# A nanobody against aryl-sulfate sulfotransferase

The target is aryl-sulfate sulfotransferase from Micavibrio sp.

Target sequence, possibly a single domain: MIKRSVNIQGHATSITLEEEFWHILKAISKKTKRPIRQIVAELDEKKAPEDNLSSAIRVFVLKSVQDGSLD

Starting nanobody, numbered sequentially like the target: QVQLVESGGGSVQAGGSLRLSCAASGTTSRILVMGWFRQAPGKEREGVAALGTISLSTYYADSVKGRFTVSLDNAKNTVYLQMNSLKPEDTALYYCAASTGYSLKEAMAGDVDYWGQGTQVTVSA

In silico complex, binder last:
Amino acid sequence: MIKRSVNIQGHATSITLEEEFWHILKAISKKTKRPIRQIVAELDEKKAPEDNLSSAIRVFVLKSVQDGSLD
Amino acid sequence: QVQLVESGGGSVQAGGSLRLSCAASGTTSRILVMGWFRQAPGKEREGVAALGTISLSTYYADSVKGRFTVSLDNAKNTVYLQMNSLKPEDTALYYCAASTGYSLKEAMAGDVDYWGQGTQVTVSA
């Protein structure tokens, strides 16, 4: 479990993810040439209002891998 | 609600190219997948190509790989389909589609929240 502070639209948000999810999120960031904070901010905006942000990130990462996005 | 408006359809000879556009408007903030389906007369509607709005990952049906390219302008909420090396079997009504789900493959299997009206593509021998 790794906790990191991510700045989203001017305020710090704490995000706790397993190291494996951070690694894949970094890989997506590199591939898309977008910083992790931008990807996280977009997920926060697009997730269902009742969803937890860390959970939305995990589902996003899971589905990205299942879709073959990092192959 | 989300409205999807396709444009760019038309008639071309085999080997030609067309570029389709689909602009999304309305409450588009939760769209995670945008893509294209097509339906030829007498056939089932099939997923053609899609792109994740965050991941920028792409999906292509095997029948179009290497010939079609999907792209996205996030600032305009507009998805494009560049269709090259067109064949008569590409003749179909092409639909823009959008999903609030996370998966490209699930969306292209039909898990779609919003549909466009369709734009006709006709490829002559």

All structures and binding outcomes described here are computed predictions, not measurements.

## The CDR loops and the target's helices

Trial 1 introduces S55T and L56G in CDR2 and K105R in CDR3. Binder S55 rests on target F60, binder L56 on target T32, and binder K105 hydrogen-bonds to target Q66 and D67. Our model suggests that these substitutions enhance recognition, and the variant becomes the template, the design on which later trials build. R105 preserves the lysine's contacts, G56 makes no steady ones, and binder S57 loses target S69. However, T55 adds target T32 and I39, and binder I54 also reaches I39, so fuller nonpolar packing may explain the gain.

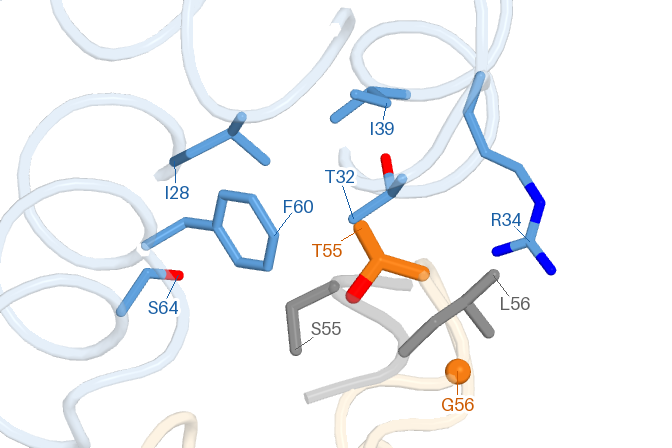
S55T and L56G near target T32, I39 and F60, with old side chains gray, new ones orange and target residues blue. Dashes in these pictures mark polar contacts in a single prediction; the description keeps to bonds found in a majority of the models.

Trial 2 combines S29D, I31Q and T53Y, at positions that only graze target K46 and its helical neighbors. The prediction is a regression from the template, which is kept. Binder D29 gains a backbone hydrogen bond to target K46, and binder Y53 lies against that lysine while binder I54 loses contact with it. The tyrosine may simply displace an existing interaction.

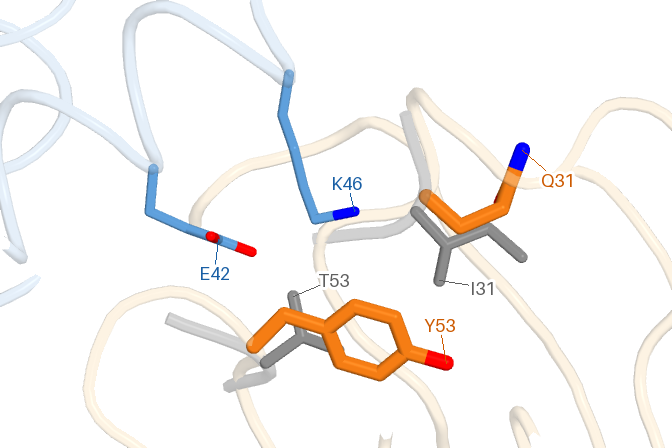
T53Y and I31Q beside target E42 and K46.

Trial 3 pairs S29D with L32V and Y59R. Binder S29 is marginal to the interface, whereas L32 leans on target K46 and Y59 on target D67. What the set does to modelled binding is weaken it sharply, and it is dropped. No reliable complex emerges, leaving the responsible substitution unidentified.

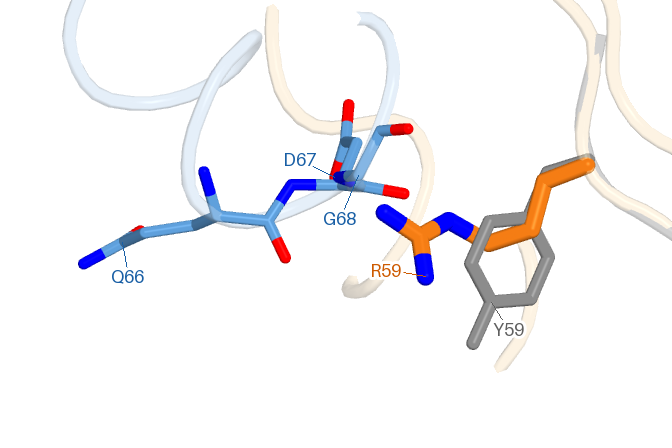
Y59R, overlaid on the template's pose, near target Q66, D67 and G68.

Trial 4 makes I54Q alone. Binder I54 nestles among target I39, E42, L43, K46 and F60, and its backbone bonds to target R34. Under I54Q, predicted affinity falls steeply, so isoleucine stays. The model cannot place the variant with confidence, plausibly because a polar amide is costly to bury in this largely hydrophobic pocket.

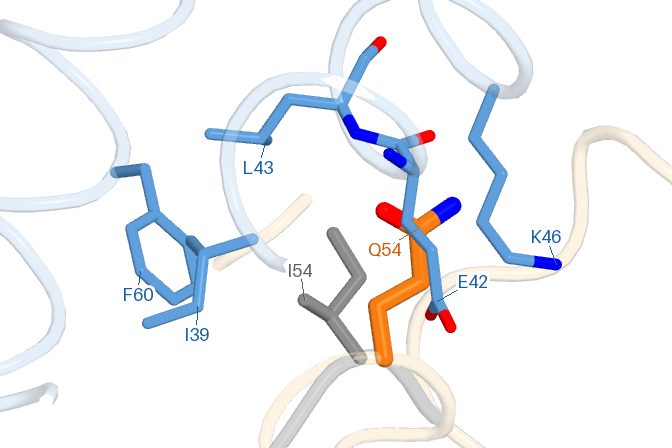
I54Q, overlaid on the template's pose, among target I39, E42, L43, K46 and F60.

## CDR3 and the flanking loops

Trial 5 introduces R30M, S57A, S103M and E106R. Binder R30 lies on target A48 and P49, while S57 skims target T32 and S69. Binder S103 touches target K63 and bonds to D67, and binder E106 forms a salt bridge with K63. In this binder, the combination greatly reduces predicted binding and is discarded. No dependable pose results; a positive charge facing target K63 is one possible cause.

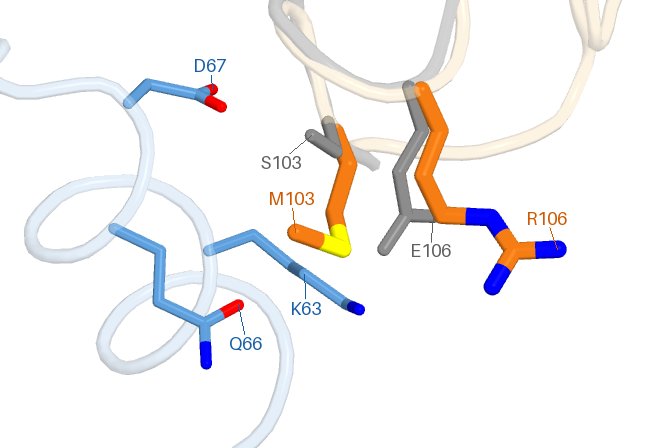
S103M and E106R, overlaid on the template's pose, near target K63, Q66 and D67.

Trial 6 alters the same R30, S57 and S103, through R30K, S57R and S103E, and adds L104R. Binder L104 meets target D67 through packing and a backbone hydrogen bond. This variant should bind far less avidly than the template, which stands. Its placement is again uncertain, although glutamate at binder position 103 could be repelled by target D67.

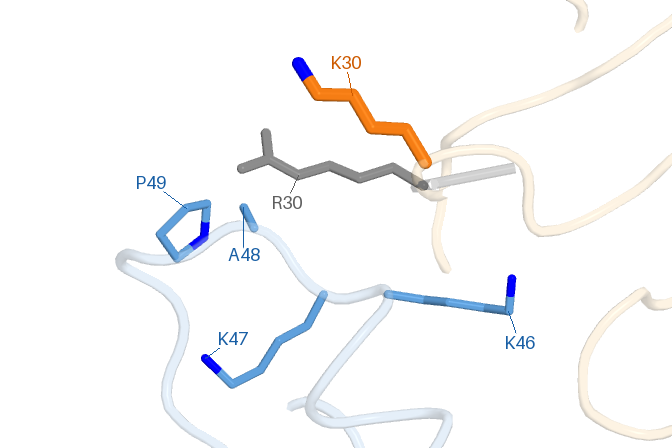
R30K, overlaid on the template's pose, near target K46, K47, A48 and P49.

## CDR2 and the surface around target T32 and F60

Trial 7 combines L32Y, I54L, T55N and S57R. Binder L32 contacts target K46, I54 fills its pocket, T55 covers target T32, I39 and F60, and S57 is scarcely engaged. Our model suggests that the set severely hinders recognition, and it is rejected. The pose shifts: binder L54 lacks the bond to target R34, N55 bonds to target S64 and D67, and R57 approaches the like-charged target K31. The new hydrogen bonds apparently cannot compensate.

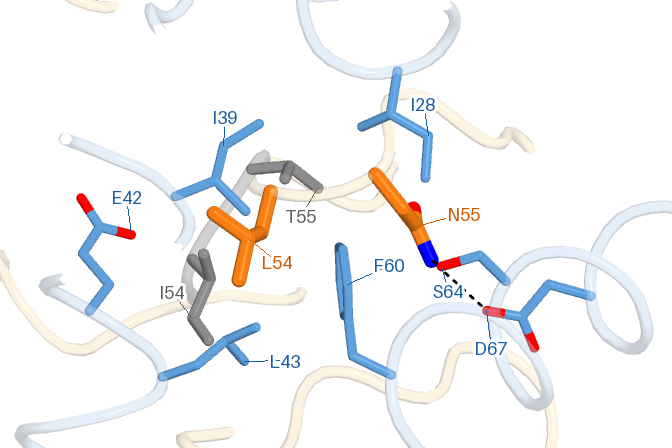
I54L and T55N near target I39, L43, F60, S64 and D67.

Trial 8 makes only S57F, replacing the serine that brushes target T32 and S69. The prediction is an improvement, and this variant becomes the template. Binder F57 spreads across target I28, K31, T32 and S69. The ring probably covers nonpolar surface that serine cannot reach, outweighing the loss of contacts between binder I54 and target F60 and between binder T55 and target I39.

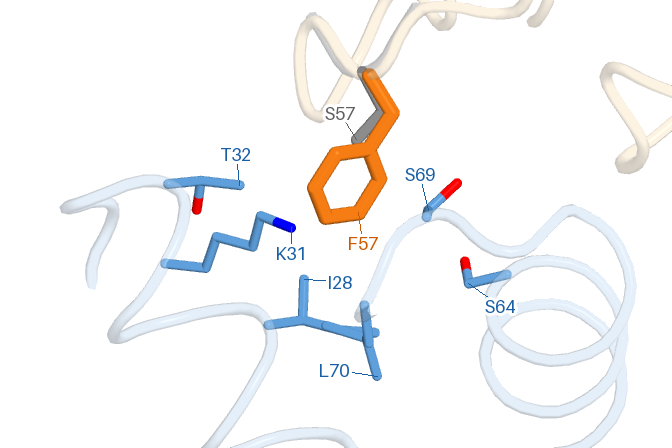
S57F beside target I28, K31, T32 and S69.

Trial 9 replaces that ring, seated on target I28, K31, T32 and S69, through F57P. The computed effect is to weaken binding greatly, so phenylalanine remains. Binder P57 only grazes target S69. Proline appears too short to cover the patch and may also constrain the loop's backbone.

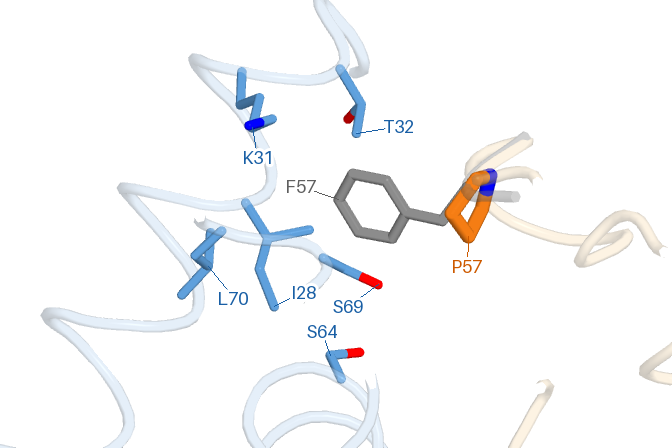
F57P beside target I28, K31, T32 and S69.

## CDR1 and the aromatic residue of CDR3

Trial 10 introduces R30I, G56H and Y102W. Binder R30 touches target A48, G56 sits just at the edge of target R34, and Y102 lies against target L43, V59, F60 and K63. Expected affinity goes down sharply, and the template is unchanged. The variant has no credible docked pose, so crowding by the larger histidine or tryptophan remains conjecture.

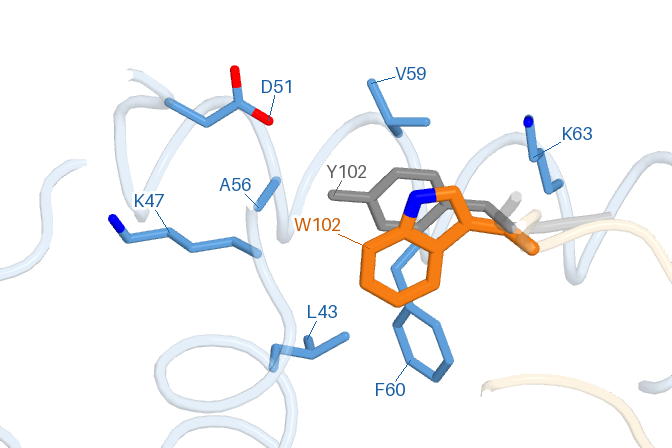
Y102W near target L43, V59, F60 and K63.

Trial 11 tests M34F, at a binder position with no persistent target contact. The substitution leaves predicted binding essentially unaltered and is not adopted here. Phenylalanine likewise stays clear of the target, which probably explains the neutral result.

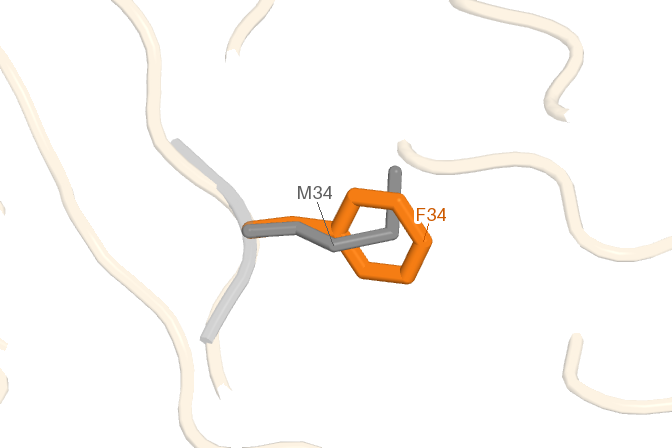
M34F, with no target residue close enough to be drawn.

Trial 12 combines L32F, Y102F, S103D and E106Q. Binder L32 rests on target K46, Y102 occupies the patch around target F60, and S103 and E106 engage target D67 and K63. The variant should bind much less avidly and is set aside. It docks differently, with binder F32 and F102 against target F21 and L62, and binder D103 near the like-charged target D71. Losing the polar pairings of CDR3 may destabilize the original arrangement.

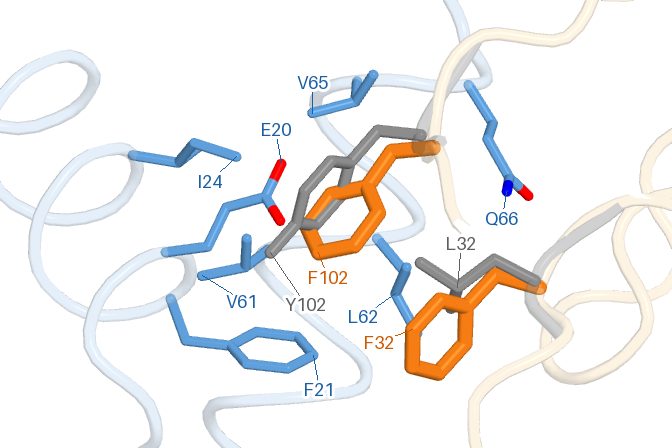
Y102F and L32F near target F21, I24, L62 and V65, with the old binder laid onto the new pose.

## Contacts around target K46 and R34

Trial 13 introduces L32K, M34F, T55A and Y59I. Binder L32 lies on target K46 and T55 on target T32 and F60, while M34 is remote and Y59 skims target D67. Our model suggests enhanced recognition, and the template takes all these substitutions. Binder K32 now bonds to the backbone of target K46, binder T53 also bonds to K46, and the backbone of binder A55 bonds to target R34. Binder F34 and I59 make no steady contact. The added hydrogen bonds plausibly supply the gain, though no substitution can be credited individually.

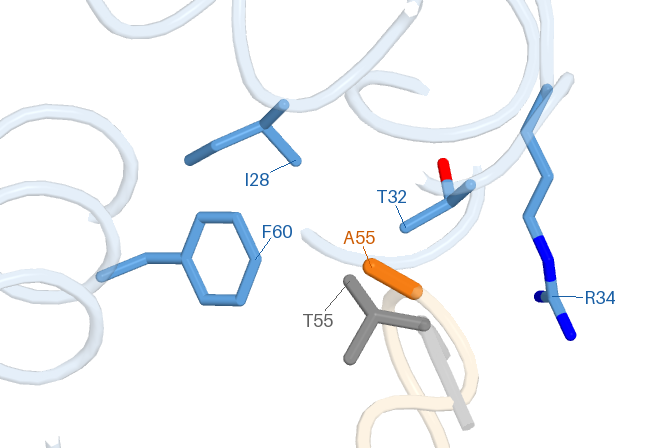
T55A near target T32, R34 and F60.

Trial 14 makes R30W, T53Y, A55Q and R105N. Binder R30 covers target A48 and P49, while T53, A55 and R105 bond to target K46, R34 and D67, respectively. The prediction is a large regression, so the template holds. Binder W30 preserves the packing and Q55 gains contacts, including a bond to target T32. However, Y53 and Q55 lose their predecessors' hydrogen bonds and N105 loses the bond to the backbone of target D67, which may matter more.

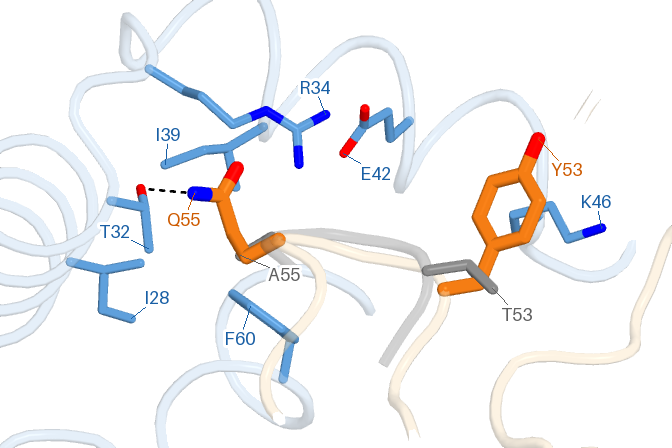
A55Q and T53Y near target T32, R34, K46 and F60.

Trial 15 combines R30I, K32Y and F57S. Binder R30 touches target A48 and P49, K32 bonds to target K46, and F57 covers the patch around target I28. Modelled binding weakens greatly, and none is retained. Binder I30 disengages, Y32 keeps only packing, and S57 hardly reaches the target. Since serine at position 57 was already less favorable than phenylalanine, that reversal probably contributes.

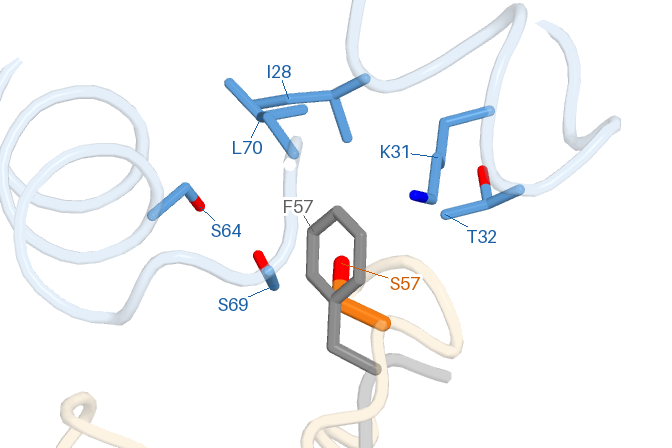
F57S beside target I28, K31, T32 and S69.

Trial 16 introduces I31W, G56Q, F57H and S103N. Binder I31 and G56 graze target K46 and R34, respectively, F57 covers its patch, and S103 bonds to target D67. Predicted affinity drops substantially, leaving the template in place. Binder H57 abandons target I28, K31 and T32 for F60, and N103 loses the bond to target D67. Binder Q56 meets target R34 as binder I54 loses its bond there. These losses together probably account for the decline.

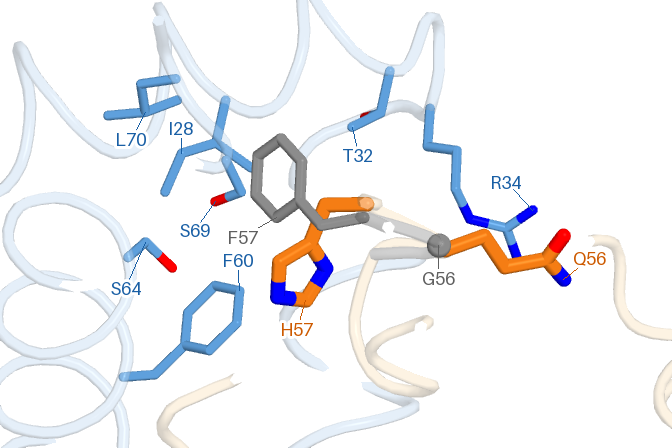
F57H and G56Q near target I28, R34, F60 and S69.

## The interface as a whole

The best design comes from trial 13 and carries L32K, M34F, S55A, L56G, S57F, Y59I and K105R. It is predicted to bind far better than the starting nanobody, with a confidently modelled interface.

Final sequence: QVQLVESGGGSVQAGGSLRLSCAASGTTSRIKVFGWFRQAPGKEREGVAALGTIAGFTIYADSVKGRFTVSLDNAKNTVYLQMNSLKPEDTALYYCAASTGYSLREAMAGDVDYWGQGTQVTVSA

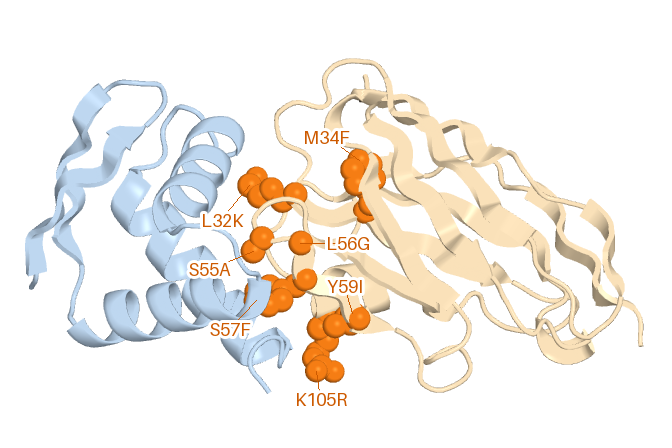
The final complex, with the target pale blue, the binder pale orange and side chains that differ from the start as orange spheres.

The predictions favor hydrophobic side chains in CDR2: isoleucine at binder position 54, against target L43 and F60, and phenylalanine at 57, over target I28, K31 and T32. Single substitutions support both choices and argue against glutamine at 54 or proline at 57.

The remaining preferences rest on combined substitutions and are less certain. They favor small residues at binder positions 55 and 56, leaving the CDR2 backbone free to bond to target R34. Binder K32 and T53 offer hydrogen bonds to target K46, with binder R30 lying over target A48 and P49. In CDR3, the predictions favor Y102 against target V59 and F60, S103 and R105 bonding to target D67, and an acidic residue at 106 facing target K63. They disfavor like charges near target K31, K63 or D67, and bulkier side chains that gain contacts at the expense of established hydrogen bonds.